Side-chain swaps in a minibinder against an exonuclease domain-containing protein

The target is a bacterial exonuclease domain-containing protein: MADPVYVALDFETADYQPDSACAVGLAKVRGGEVVDTLYSLIRPPRRRILFTWVHGITWKDVQDSPTFLEFWPQMASFLQGVTHLVTHNAPFDRRVLEACCQANGIALPDLPFVCTLRESRRKLKLPSHKLDAVCRYCGIPLDHHHAGSDAIAAARILMYLQGEPQGGE

The starting minibinder has 66 residues: RLLANWRRYTPAERAARRAAVRRNAAGRDPRDVEEVLELLEESQDDPDQQFSFESALYKHGLLPEQ

Predicted complex (target, then binder):
Amino acid sequence: MADPVYVALDFETADYQPDSACAVGLAKVRGGEVVDTLYSLIRPPRRRILFTWVHGITWKDVQDSPTFLEFWPQMASFLQGVTHLVTHNAPFDRRVLEACCQANGIALPDLPFVCTLRESRRKLKLPSHKLDAVCRYCGIPLDHHHAGSDAIAAARILMYLQGEPQGGE
Amino acid sequence: RLLANWRRYTPAERAARRAAVRRNAAGRDPRDVEEVLELLEESQDDPDQQFSFESALYKHGLLPEQ
Repeated sequence: MADPVYVALDFETADYQPDSACAVGLAKVRGGEVVDTLYSLIRPPRRRILFTWVHGITWKDVQDSPTFLEFWPQMASFLQGVTHLVTHNAPFDRRVLEACCQANGIALPDLPFVCTLRESRRKLKLPSHKLDAVCRYCGIPLDHHHAGSDAIAAARILMYLQGEPQGGE
Repeated sequence: RLLANWRRYTPAERAARRAAVRRNAAGRDPRDVEEVLELLEESQDDPDQQFSFESALYKHGLLPEQ
């Protein structure tokens, strides 16, 4: 049986529509290590950016960035040979990926999602399972609200959870 | 799917969500906060818009985990 190859995925979004990705981060995990990363700003379909005050991304930052369609070949290449997508809150990032693909006539990759939020809730007893809280518990550094850092963090959470608790220590 | 369990929020639930956004955005430019609150109210009658917007607010730390 071939070993799984995971890609952690994280989106920042510009507005309330699910097709509004304005940044994407990916981190590939093979053999228990992050072996490659990919990051891009994305020009969203509408100029109004509601969440600049949270993630720091302005229209000026993205106006000359690739659209999702233009960036997709790099993402598709990065996903070759991958068996699972990983996100910290899979319902959100799955919906964003679905909407961006649909809006651009791109066939959605037929890959299962592993949700590190759900896996964290199942395997760890924490007062919060937000990305930063889980990272703090696991000793994972985080530059929060950056898609590249958040994707790497989700990958590291996956690896932590797959190592399973080391017996009461 | 998350949308399979959609229902319209009560006025109290909507007020609680607005209050949470205000608490979590304390110290931010009030004009940005009010714009987000207006859009939150606008999204409440369409399940896709509600899910997408609340998920974005959760992602950005403005609403609690669902």

All structures and effects described here are computed predictions rather than measurements.

With L2F, the first trial, the binder is predicted to grip the target about as well as its parent, the best design so far. L2 has no stable contact, and phenylalanine only grazes target R95. Binder H60 gains a hydrogen bond to target H145 without evident benefit, and the starting design remains the parent.

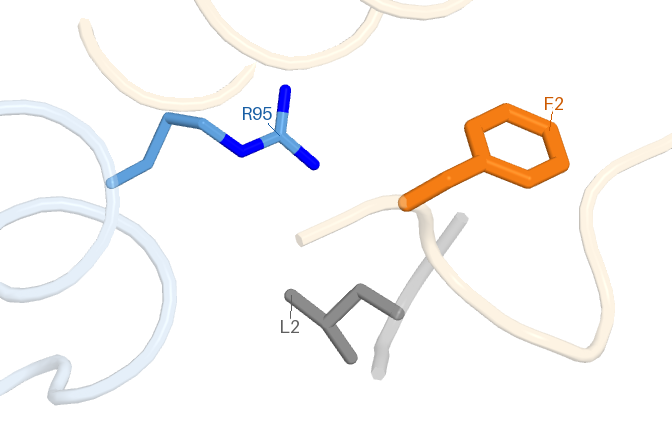
L2F near target R95, with the old binder laid onto the new pose, the old side chain gray, the new one orange and target residues blue. Throughout, dashed lines are the polar contacts of just the one model drawn; the text follows the consensus of the predictions, so the two can differ.

If L2M is introduced instead, the target is expected to find the binder an unchanged partner. The methionine cannot be placed reliably, and neither hydrophobic replacement at this loop position is kept.

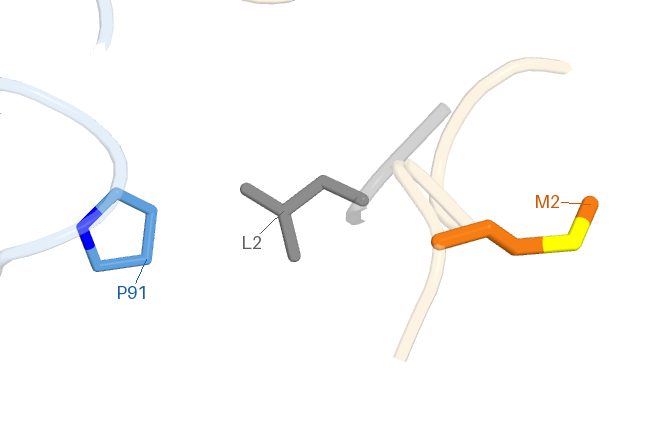
L2M shown with target P91.

For the L57D+E65M variant, predicted binding deteriorates. Binder E65 forms a salt bridge with target R121 and a hydrogen bond to the backbone of target K130, whereas L57 in helix 3 has no stable contact. Neither replacement is placed with confidence. Losing the charge pair could be costly, as could putting a charge in place of leucine, and the trial cannot separate the two.

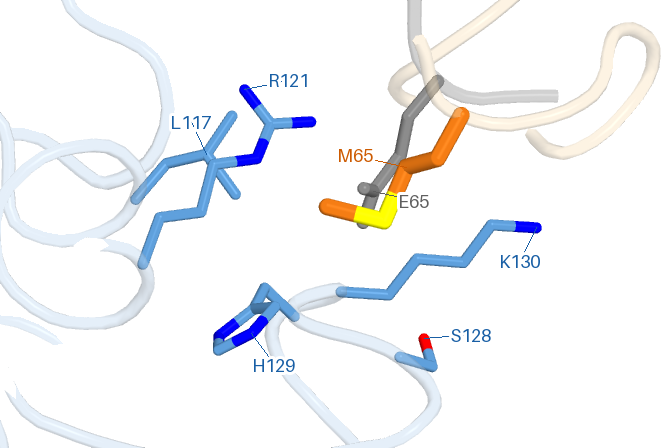
E65M shown with target R121, S128, H129 and K130.

With S52V+L57F, the modelled grip is about the same. In helix 3, valine keeps the serine's contact with target Y16 and adds P18, while phenylalanine reaches target F51. The extra hydrophobic packing brings no net gain, and the pair is set aside.

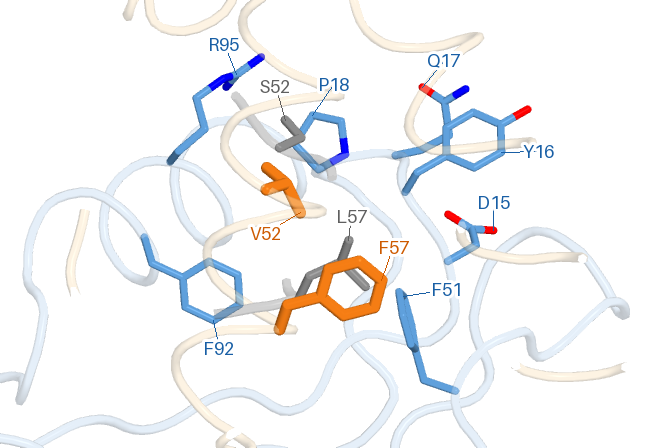
S52V+L57F shown with target Y16, P18, F51 and F92.

If H60I is built in, the binder is predicted to remain an equivalent partner. Histidine lies against target V54 and H55, and isoleucine against W53 and V54. One patch of packing apparently substitutes for another, and the parent stands.

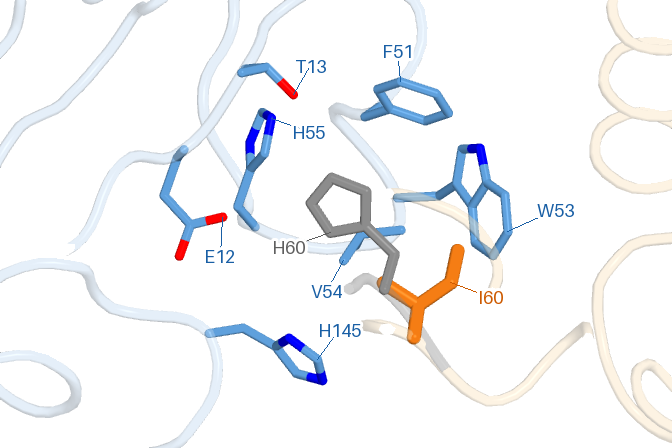
H60I shown with target W53, V54 and H55.

For the E35A variant, computed binding persists unchanged. Alanine removes the salt bridge from helix 2 to target R48 and makes no lasting contact itself. That charge pair seems to contribute little here, but the swap offers no advantage and is not kept.

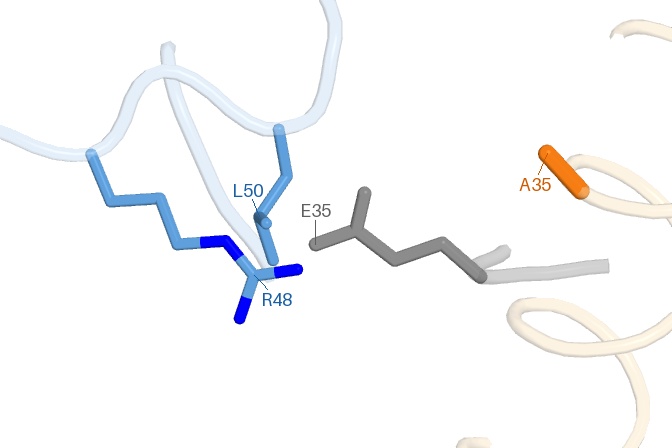
E35A shown with target R48 and L50.

With R28Q, the binder is expected to hold the target much as before. The loop arginine both rests on target W53 and hydrogen-bonds to its backbone. Glutamine retains only the packing, which suggests that the hydrogen bond is dispensable. The parent keeps R28.

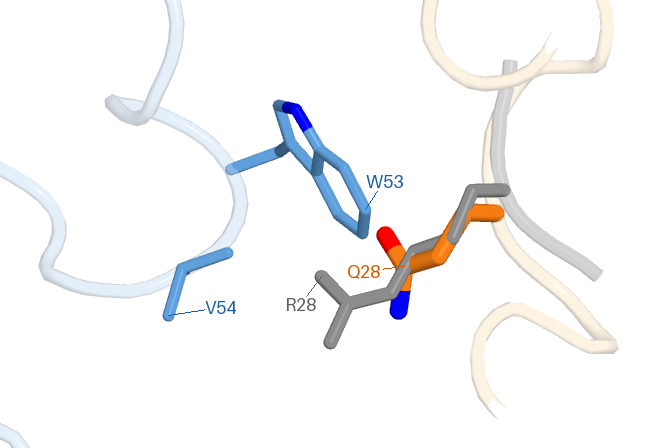
R28Q shown with target W53 and V54.

If Q66E is introduced, the predicted partnership is neither tighter nor looser. The terminal glutamine only brushes target R121, and glutamate, despite its complementary charge, finds no stable contact. The swap is dropped.

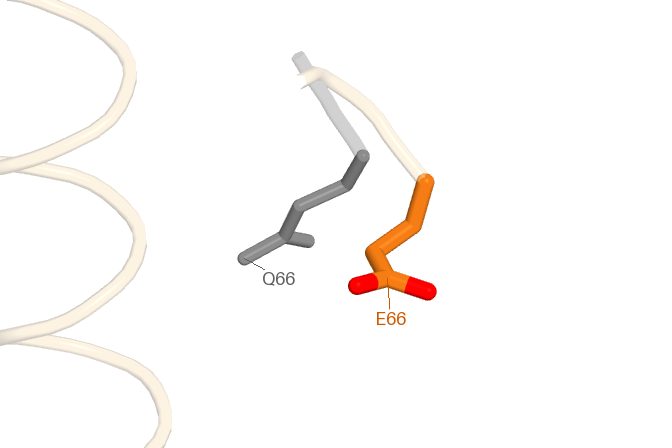
Q66E, with no target residue close enough to be drawn.

For the K59W variant, modelled binding weakens. Binder K59 forms a salt bridge with target D10, donates a hydrogen bond to the backbone of target F11 and lies against target F92. The tryptophan's placement is uncertain, but a bulky neutral ring is probably a poor substitute for a flexible chain carrying positive charge into an acidic site.

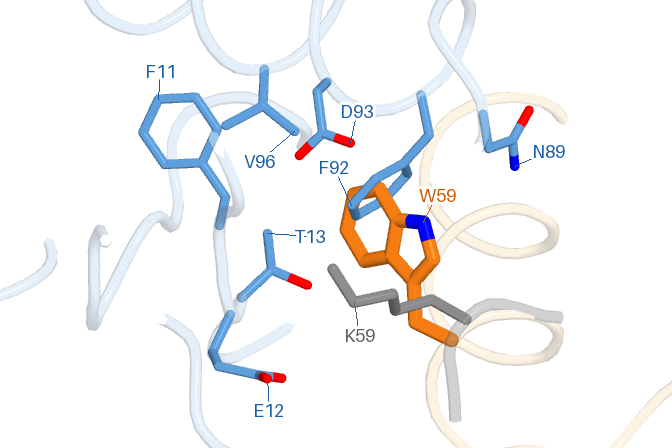
K59W laid onto the earlier design's pose, with target F11, E12, N89 and F92.

With L39A, the binder is predicted to grip the target far better. Leucine in helix 2 touches target L50, while alanine touches both L50 and Y16. Binder E42 also gains a salt bridge with target R48, along with packing and a hydrogen bond to target Y16. The smaller side chain plausibly lets the helix settle against this target loop. This variant becomes the parent.

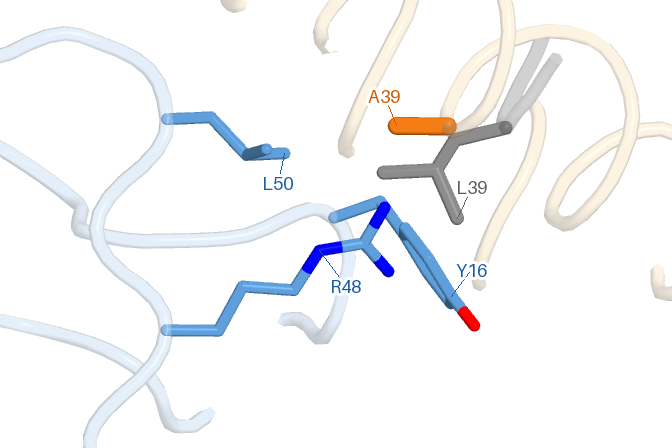
L39A shown with target Y16, R48 and L50.

If R28G+Y58R is engineered into this parent, the target is expected to find it a far looser partner. Glycine scarcely reaches target W53, on which R28 rested, and the new arginine loses the tyrosine's contact with target K130. The hydrogen bond from binder E42 to target Y16 also disappears. Either swap could be responsible on this evidence, and the pair is rejected.

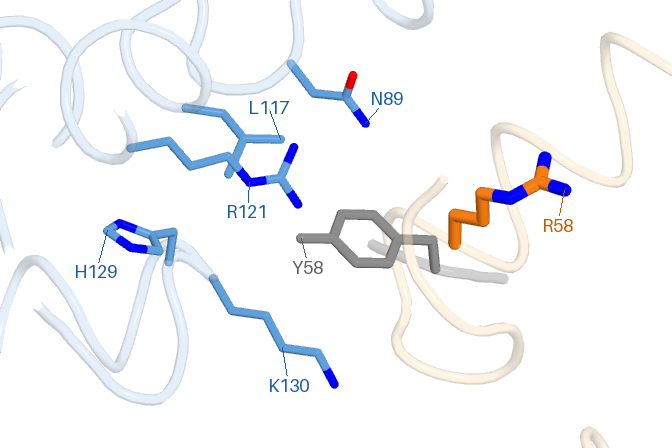
Y58R, from the paired swap, shown with target N89, R121 and K130.

For the F53V variant, predicted binding deteriorates sharply. Binder F53 spans target Y16, L50 and F51, whereas valine reaches only Y16. Binder E35 and A39 also lose target L50, and E42 loses its hydrogen bond to target Y16. The large ring appears to fill a hydrophobic site and help seat the neighbouring helix.

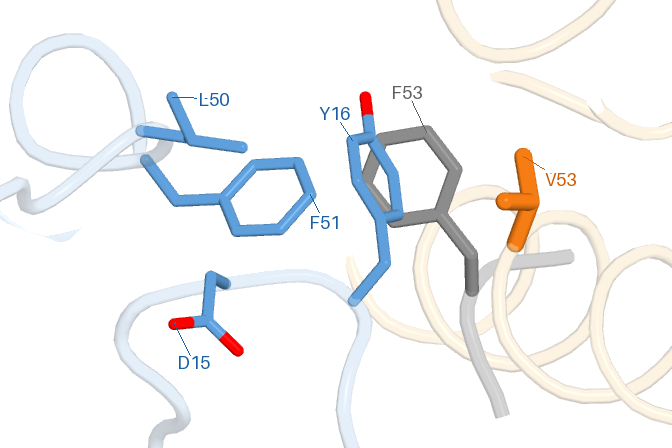
F53V shown with target Y16, L50 and F51.

With Y58R alone, the computed grip improves, and the swap joins the parent. Arginine gives up the packing against target K130 and has no stable contact of its own, but binder E65 gains hydrogen bonds to target S128 and the backbone of target H129. The benefit may therefore be indirect. The result also points to R28G as the liability in the earlier pair, perhaps through lost packing or a more flexible loop.

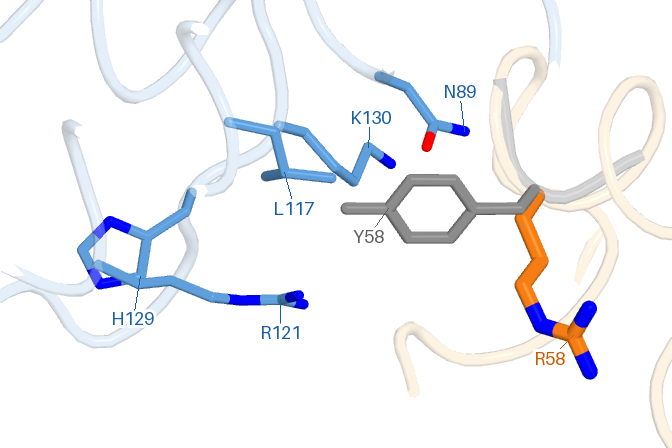
Y58R shown with target N89, R121, H129 and K130.

If S55N is added, the binder is modelled as an unchanged partner. Asparagine preserves the contact with target F92 and adds a hydrogen bond to target N89. That bond may only repay the cost of removing water from the polar groups, and the parent keeps serine.

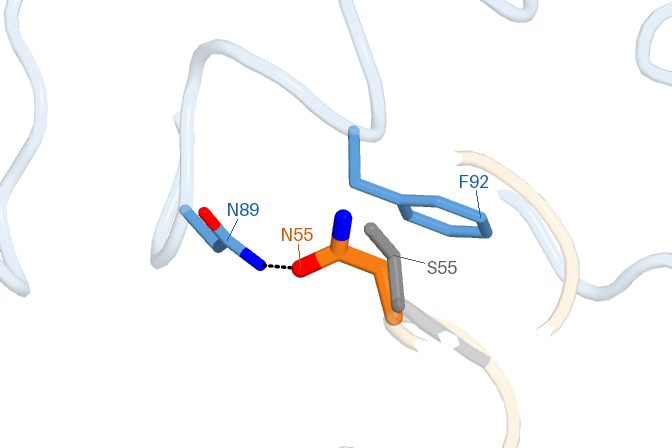
S55N shown with target N89 and F92.

For the E35I+V36A variant, binding is predicted to worsen. Isoleucine forfeits the salt bridge with target R48 and most of the contact with target L50, while alanine, like valine, touches target W53. Binder F53 also loses target L50. Since E35A was tolerated in an earlier parent, thinner packing is a likelier cause than the lost charge, though neither swap is isolated.

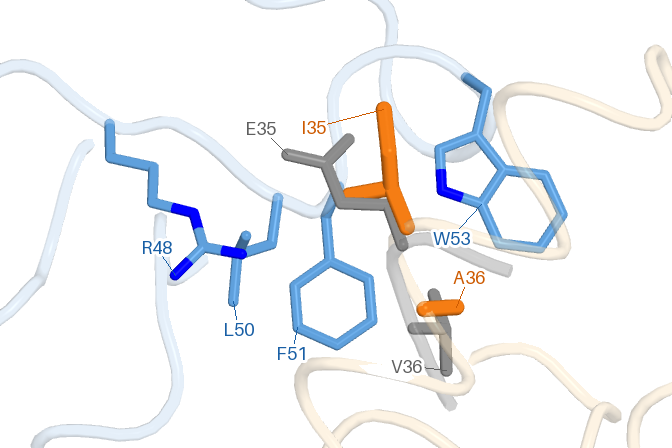
E35I+V36A shown with target R48, L50, F51 and W53.

With D32H+S52I, the binder is expected to grip the target better, and both swaps are carried forward. Histidine lies against target W53, as aspartate did. Serine touches only target P18 in the parent, whereas isoleucine reaches Y16, P18, F92 and R95. Filling this largely hydrophobic patch may explain the gain, which comes despite the loss of the salt bridge between binder E35 and target R48, but the two swaps' contributions cannot be separated.

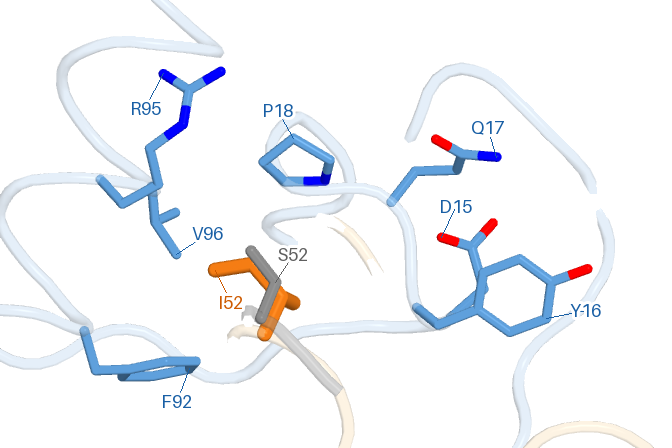
S52I shown with target Y16, P18, F92 and R95.

If V36L is introduced, the target is predicted to find the binder much the same partner. Leucine extends the valine's packing on target W53 to L50 and F51, while binder R28 loses its hydrogen bond to the W53 backbone. The wider contact brings no net benefit, and valine stays.

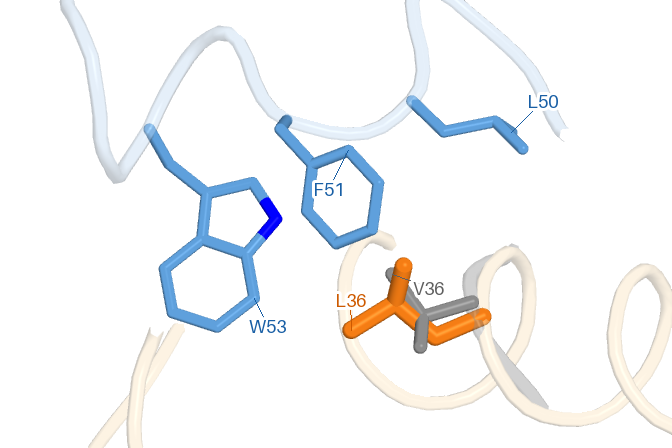
V36L shown with target L50, F51 and W53.

The best design overall carries D32H+L39A+S52I+Y58R and is predicted to bind far better than the start, with a confidently modelled interface. Its sequence is: RLLANWRRYTPAERAARRAAVRRNAAGRDPRHVEEVLEALEESQDDPDQQFIFESALRKHGLLPEQ

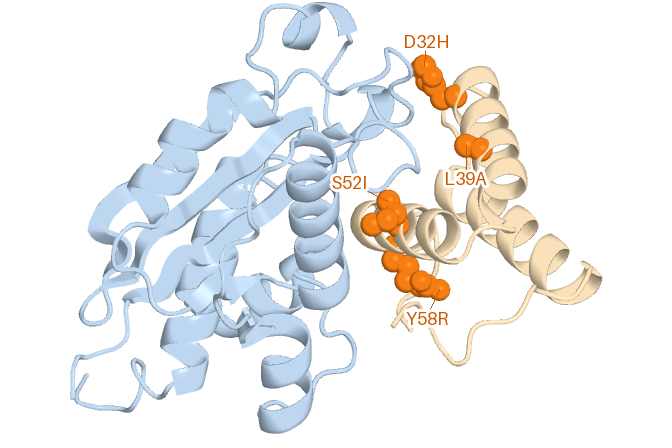
The final complex, with the target pale blue, the binder pale orange and the side chains that differ from the start as orange spheres.

The predictions favor a binder whose helix 3 combines hydrophobic packing with a well-placed positive charge. This means a large aromatic side chain at position 53 against target Y16, L50 and F51, and lysine at 59 against target D10 and E12. Isoleucine at 52, between target Y16, P18 and F92, is favored in combination with histidine at 32. Arginine is preferred to tyrosine at 58, although it makes no stable contact.

In helix 2, the predictions favor a small residue at 39, with binder E42 reaching target Y16 and R48. The loops appear to need a side chain at 28 long enough to rest on target W53, and possibly glutamate at 65 for target R121 and S128. The swaps to avoid are F53V, K59W and probably R28G, together with the pairs L57D+E65M and E35I+V36A. Added contacts alone are an unreliable guide, since both S55N and V36L make them without improving predicted binding.